User: An asparagine on one of the target's helices sits beside an exposed strand. The target is a heavy-metal-associated domain-containing protein from Actinomycetes, possibly just one domain of it, and the binder is a nanobody.

Target sequence: MNEVSYKVSGMSCAHCADAITRSLNALPGIDAVAVDIATGTVRVSGSGSAEDIRAAVAEAGYEVVHA

Starting nanobody: QVQLQESGGGLEQPGGSLRLSCATSGVISSEYDFGWYRQAPGKQRELVATFLSDGRRNYADFVEGRFTISRDNAKNTVYLQMNGLRPEDTAVYYCHAGYFDARRGILLSYWGQGTQVTVSS

Backbone model:
């Protein structure tokens, strides 16, 4: 199980972070989620694929961005 | 880094009792919210009980009266006392810890690996 960091656009408040976290926790295989609003990053641990994680963030109304 | 380890699951008969434990390691403050969730095969994970950082406890409707969540801060352990067990309580039970610091903009969510509860039909 690896920790992977994602940069997420549009995440500027606690409600945003909570929505993203709830959407990610609905995926199978998520062990941990850590959100840092100031940097716009979401760290995810577990067996979730990047494709599923991007889809979950999009379903919450935000976008994983590529640097 | 928070780690959660559930224990106390097993096989029980209808009407029986089990006590689940969730040992917490790492630095866990009194500001964390704890919860128990369960997942039966082919079903979505569902909330069973919460123990909020302000001391409030909440239970899912299906649990009311049969299960009790508690916390022992000296032992860094959260419990779920399960009485009146039914076959539909069969599931893997997961411990969850959540933390939110609005001033720092930090939200943390951790899951344990789960403990199996099986109630014979």
């Amino acid at each position: 199980m690896n920790e992977v960091s994602y940069k997420v656009s549009g995440m500027s408040c606690a409600h945003c972070a909570d929505a993203i976290t709830r959407s990610l926790n609905a995926l199978p295989g998520i062990d941990a989620v850590a959100v840092d609003i100031a940097t716009g990053t979401v760290r995810v641990s577990g067996s979730g694929s990047a494709e599923d994680i991007r889809a979950a963030v999009a379903e919450a109304g935000y976008e994983v961005v590529h640097a | 880094q928070v780690q959660l380890q559930e224990s106390g699951g097993g096989l029980e008969q209808p009407g029986g009792s089990l006590r689940l434990s969730c040992a917490t390691s790492g630095v866990i403050s009194s500001e964390y919210d704890f919860g128990w969730y369960r997942q039966a095969p082919g079903k979505q994970r569902e909330l069973v009980a919460t123990f909020l950082s302000d001391g409030r406890r909440n239970y899912a409707d299906f649990v009311e009266g049969r299960f009790t969540i508690s916390r022992d801060n000296a032992k860094n352990t959260v419990y779920l006392q399960m009485n009146g067990l039914r076959p539909e309580d069969t599931a893997v039970y997961y411990c969850h810890a959540g933390y939110f610091d609005a001033r720092r903009g930090i939200l943390l969510s951790y899951w344990g690996q789960g403990t199996q509860v099986t109630v014979s039909s």

How do they meet?

Reply: Every structure and binding effect here is computed, not measured. Numbering runs sequentially along each chain, without an antibody scheme.

That asparagine, N25, hydrogen-bonds with the binder's R45, S109 and W111. The binder's CDR3 loop and adjoining framework pair with the target like an extra strand: G105, L107, S109 and W111 make backbone hydrogen bonds to target I37, V35, V33 and D31, respectively.

User: Assume the first trial introduces S to Y at position 109. Is binding predicted to drop?

Reply: Yes, it's predicted to drop sharply. Serine hydrogen-bonds to target N25, whereas the tyrosine variant has no reliable placement on the target. The ring may be too large for this spot between helix and strand.

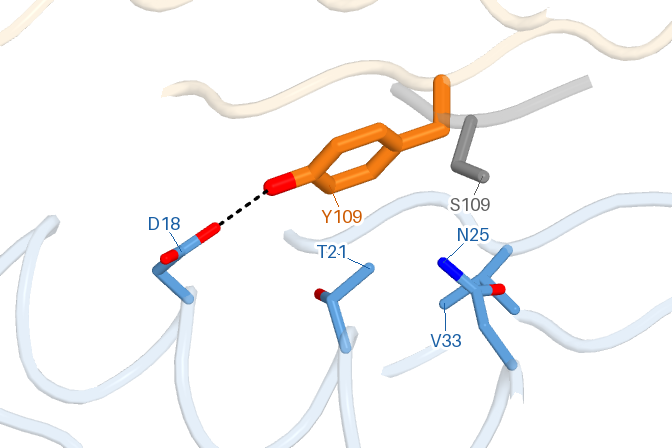
S109Y near target T21, N25 and V33, with the old side chain gray, the new one orange and target residues blue. The close-ups each come from a single predicted structure, whose polar contacts are dashed; the discussion ignores those that don't recur across predictions.

User: What's your verdict on S to L at 29, Y to R at 99 and L to F at 108 together: help, hindrance or neither?

Reply: A major predicted hindrance. Beforehand, S29 in CDR1 and Y99 in CDR3 have no stable target contact, while L108 rests against target A34. Afterward, the binding geometry is uncertain, and no single mutation can be blamed.

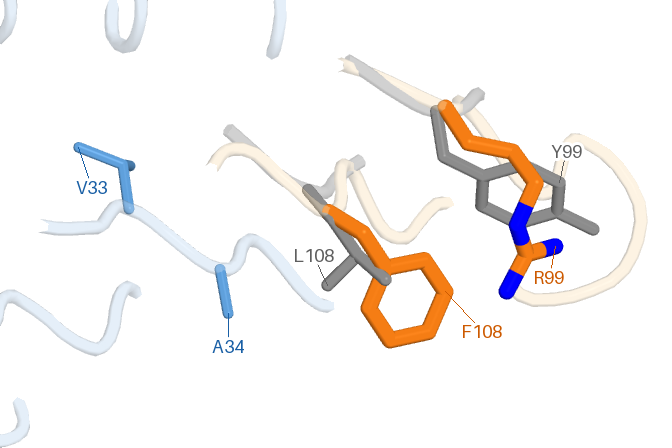
L108F and Y99R, overlaid on the earlier pose, with target V33 and A34.

User: By your best estimate, does S to L at position 29 alone strengthen, weaken or preserve binding?

Reply: Strengthens, by this prediction. Neither residue consistently touches the target, so the contacts don't explain the gain. This variant becomes the parent sequence, on which further mutations are made.

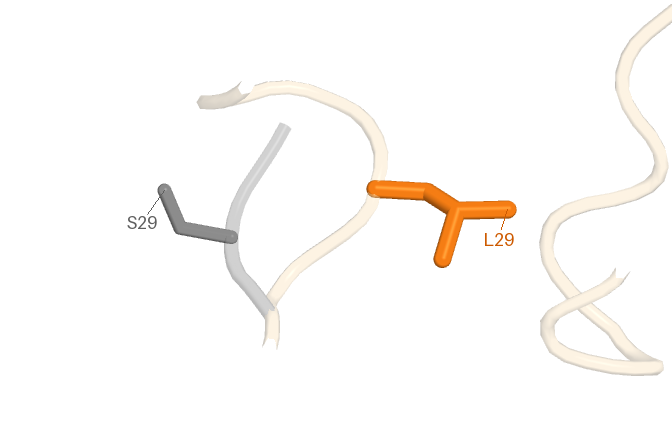
S29L, with the old binder overlaid on the new pose and no target residue close enough to draw.

User: True or false: G to L at position 105 strengthens binding.

Reply: True, predicted binding improves. Glycine offers only a backbone hydrogen bond to target I37. Leucine keeps it and adds a hydrophobic side chain against I37, which the binder's F100 now touches too. That nonpolar cluster plausibly outweighs L107 losing contact with target T21. L105 joins the parent sequence.

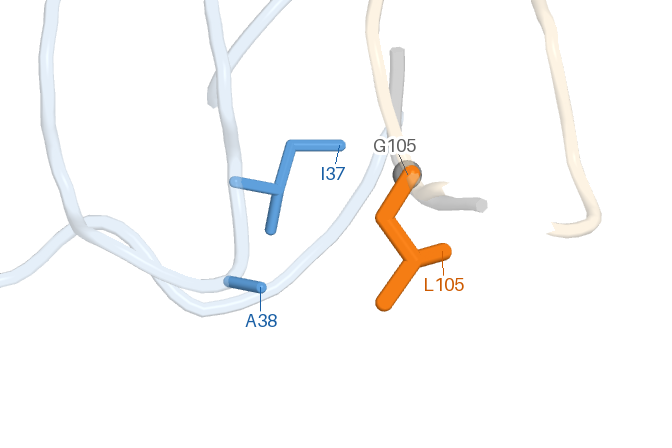
G105L beside target I37 and A38.

User: Suppose we introduce G to E at position 98. Is binding predicted to fall?

Reply: Yes, steeply. This CDR3 glycine has no lasting target contact, while glutamate puts a negative charge near target D18, also negative. The binder's L107 regains target T21, but R45 loses its hydrogen bond to the N25 backbone. Repulsion may contribute in this sequence.

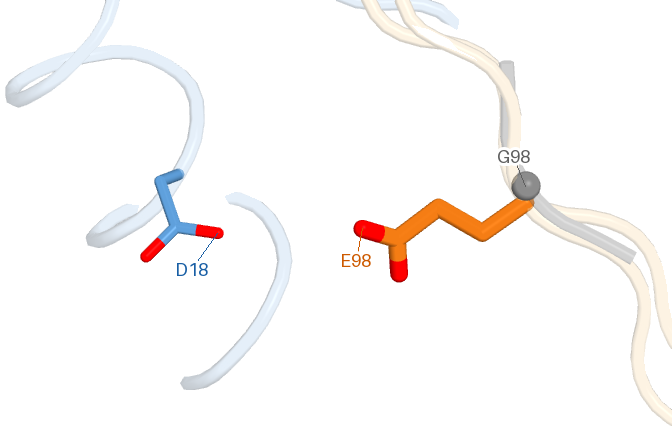
G98E near target D18.

User: Is L to H at position 107 a help, a hindrance or neither?

Reply: A large hindrance, as modelled. Leucine lies against A17 and D18 on the target helix. Histidine keeps those contacts and the backbone bond to V35, and adds a hydrogen bond to T21. The binder's L105 gains target A38, but F100 leaves target I37 and I106 leaves target D36. A polar ring seems a poor substitute for leucine's flexible hydrocarbon, despite the extra bond.

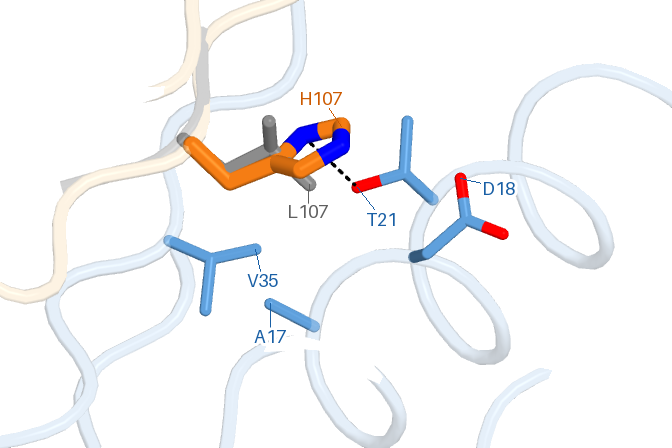
L107H with target A17, D18, T21 and V35.

User: What's your estimate for I to L at 106, L to W at 107 and L to Y at 108 together?

Reply: They greatly weaken predicted binding. The original residues cover target D36, the A17 and D18 patch, and A34, respectively. With the replacements, no dependable pose emerges. Large rings might crowd the paired strands, but this trial can't separate the mutations.

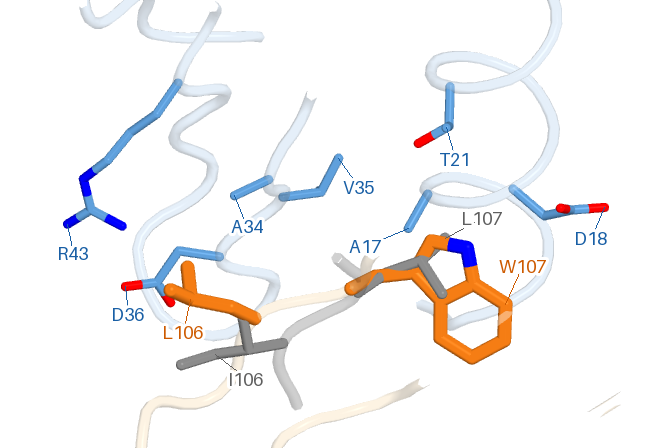
L107W and I106L among target A17, D18, T21, A34, V35 and D36.

User: True or false: S to N at position 109 strengthens binding.

Reply: False; predicted binding gets much weaker. Asparagine keeps the backbone bond to target V33 and leans against that residue, but loses serine's hydrogen bond to N25. The binder's W111 picks up target I30, while L107 loses D18. Polarity alone appears insufficient here; length and geometry probably matter too.

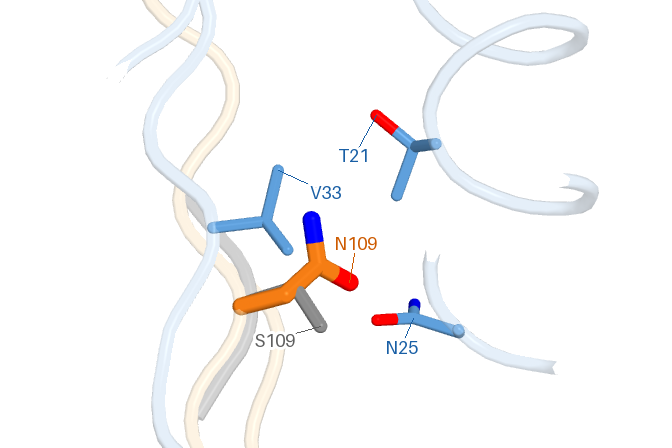
S109N with target T21, N25 and V33.

User: Assume G to E at 98, A to R at 102 and L to F at 108 come together. Is binding predicted to drop?

Reply: No, it's predicted to rise, and all three enter the parent sequence. E98 again sits near the like charge of target D18. Position 102 in CDR3 has no persistent target contact as either residue, and F108 takes over leucine's contact with target A34.

The ring may cover the strand better, and arginine may offset the added negative charge, but neither is isolated here. Since E98 alone is predicted to hurt, its effect may depend on its company.

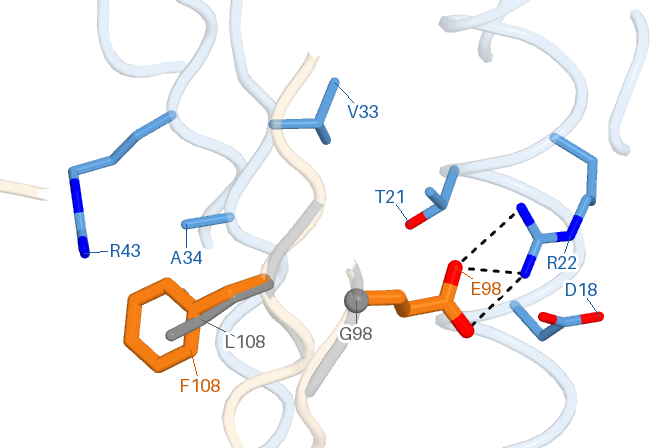
L108F and G98E with target D18, T21, R22, V33, A34 and R43.

User: Could you give me your verdict on S to I at position 109?

Reply: A severe predicted hindrance. Isoleucine retains the backbone bond to target V33 and touches T21, but has no hydroxyl for N25. The binder's W111 also loses its N25 hydrogen bond. Binder Y37 gains one, while L107 reaches target T21 and W111 reaches target I30, apparently without compensating. Small, polar serine seems better matched to this spot.

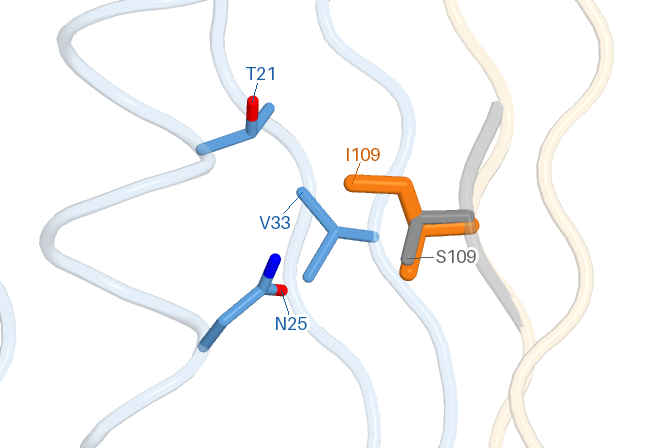
S109I with target T21, N25 and V33.

User: Would L to F at 105, L to I at 107 and Y to N at 110 together strengthen, weaken or preserve binding?

Reply: Weaken it considerably, by this prediction. F105 and I107 keep their predecessors' contacts with target I37 and with A17, D18 and V35. The clearest change is at 110, where tyrosine lies against target A32 but asparagine only grazes D31 and A32. Losing that aromatic cover may matter, though the other shape changes could too.

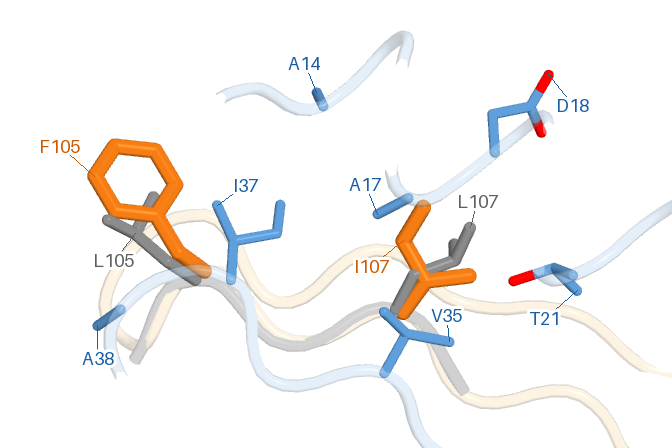
L107I and L105F with target A17, D18, T21, V35 and I37.

User: True or false: combining F to Y at 100, I to L at 106 and S to T at 109 strengthens binding.

Reply: False; predicted binding is far weaker. In the parent sequence, F100 touches target I37, I106 spans target A34 and D36, and S109 bonds to target N25. Each swap looks conservative, yet together they leave no trustworthy pose. Their individual effects aren't resolved here.

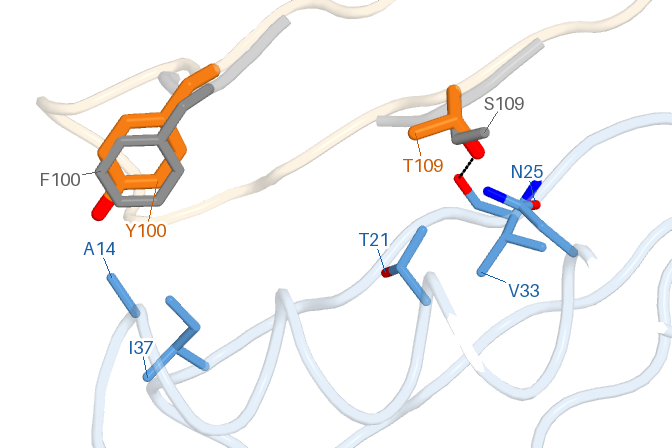
S109T and F100Y with target A14, T21, N25, V33 and I37.

User: If H to T at position 96 is introduced, is binding predicted to drop?

Reply: Yes, substantially. Histidine, at the base of CDR3, merely brushes target N25, and threonine makes no regular contact. So small a change hardly explains the result; histidine might help support the loop.

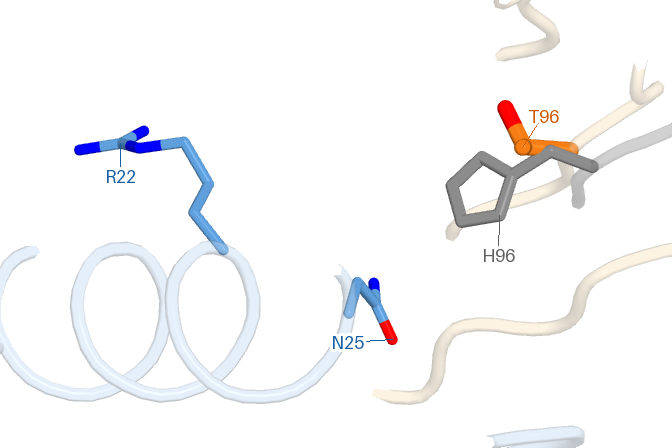
H96T near target R22 and N25.

User: Are E to G at 98, L to G at 105 and F to L at 108 together a help, a hindrance or neither?

Reply: A big predicted hindrance. G98 removes the like charge near target D18, L108 still touches target A34, and L107 regains target T21. G105 keeps its backbone bond to target I37 but gives up the side-chain contact. That fits the earlier gain from leucine, although these reversions can't be weighed separately.

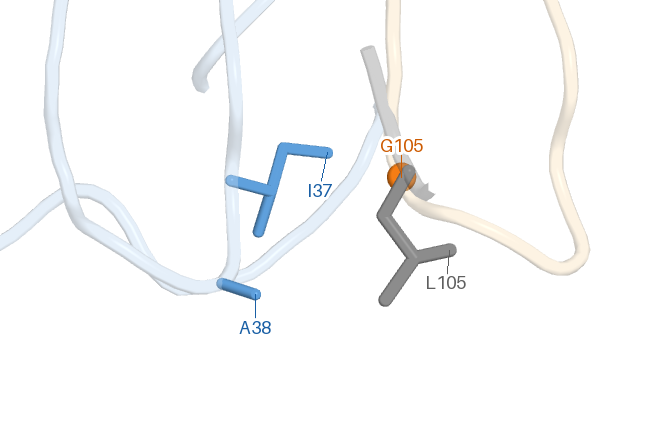
L105G beside target I37 and A38.

User: What's your best estimate for F to V at position 108?

Reply: It weakens predicted binding. Both residues touch target A34, but valine is much smaller and probably covers less of the strand. Alanine's short side chain plausibly leaves room for a broader partner.

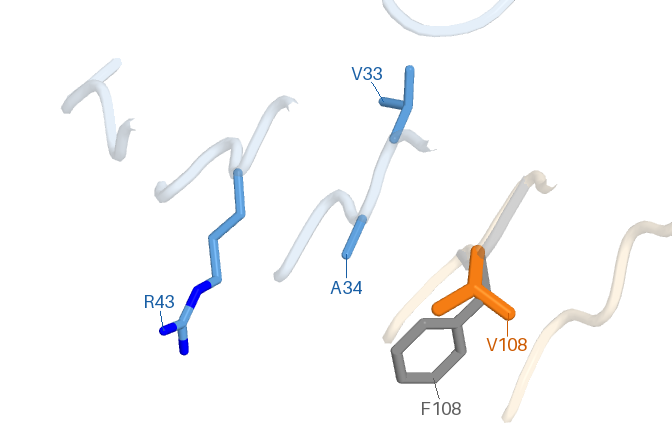
F108V with target V33, A34 and R43.

User: True or false: I to L at position 106 alone strengthens binding.

Reply: False; predicted binding falls heavily. Isoleucine sits against target A34 and D36, while the leucine variant has no convincing bound arrangement. Isoleucine branches close to the backbone, which favors strand conformations and may steady this pairing. This mutation could also account for the losses in both earlier combinations containing it.

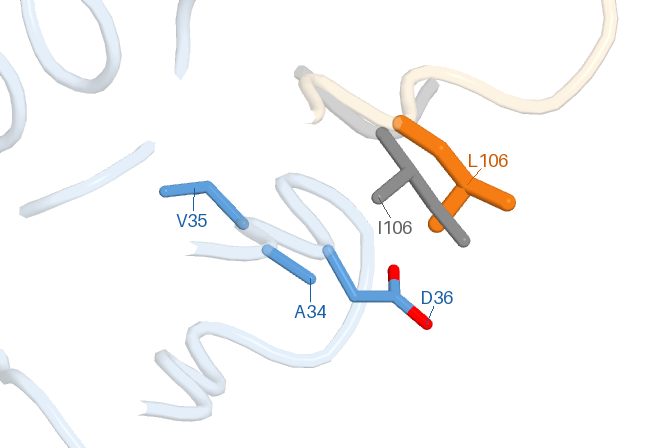
I106L with target A34, V35 and D36.

User: Assume L to D at 52, R to A at 102 and F to L at 108 are introduced. Is binding predicted to drop?

Reply: Yes, it's predicted to drop. Position 52 in CDR2 and position 102 have no sustained target contact before or after, and L108 still meets target A34. Losing the ring or shifting the charge could matter, but the contacts don't settle it.

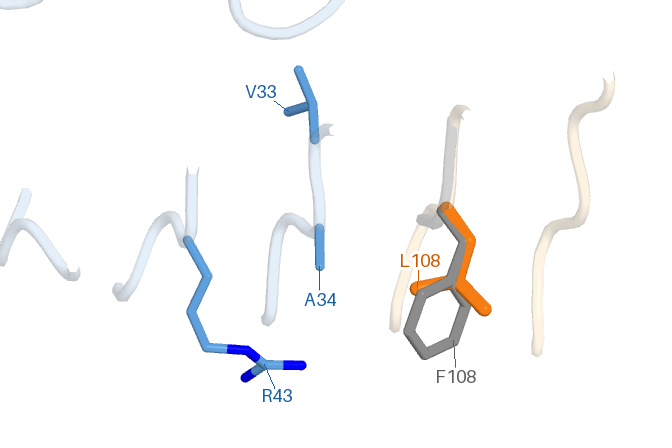
F108L with target V33, A34 and R43.

User: Which design comes out best overall?

Reply: The one carrying S29L, G98E, A102R, G105L and L108F. It is predicted to bind far better than the start, with a confidently modelled interface that includes a hydrogen bond from framework Q113 to target D31.

Final sequence: QVQLQESGGGLEQPGGSLRLSCATSGVILSEYDFGWYRQAPGKQRELVATFLSDGRRNYADFVEGRFTISRDNAKNTVYLQMNGLRPEDTAVYYCHAEYFDRRRLILFSYWGQGTQVTVSS

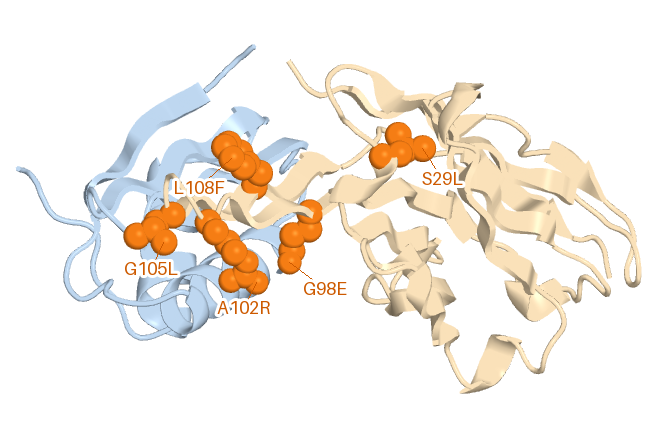
The final complex, with the target pale blue, the binder pale orange and side chains that differ from the start as orange spheres.

User: So what does this target want from a binder?

Reply: The predictions favor an extended strand, with binder positions 105, 107, 109 and 111 pairing with the target backbone from I37 to D31. Along it, they favor leucine at 105 joining F100 against target I37, branched isoleucine at 106 over A34 and D36, and leucine at 107 against the helix. Phenylalanine at 108 suits target A34, and small, polar serine at 109 reaches target N25. Y110 and W111 supply aromatic cover over target A32, D31 and N25, though neither is tested alone.

The predictions also favor keeping H96 and L29, for reasons the contacts leave open. They argue against larger residues at 109, histidine at 107, leucine at 106, valine at 108, and glutamate at 98, near target D18, without its accompanying mutations.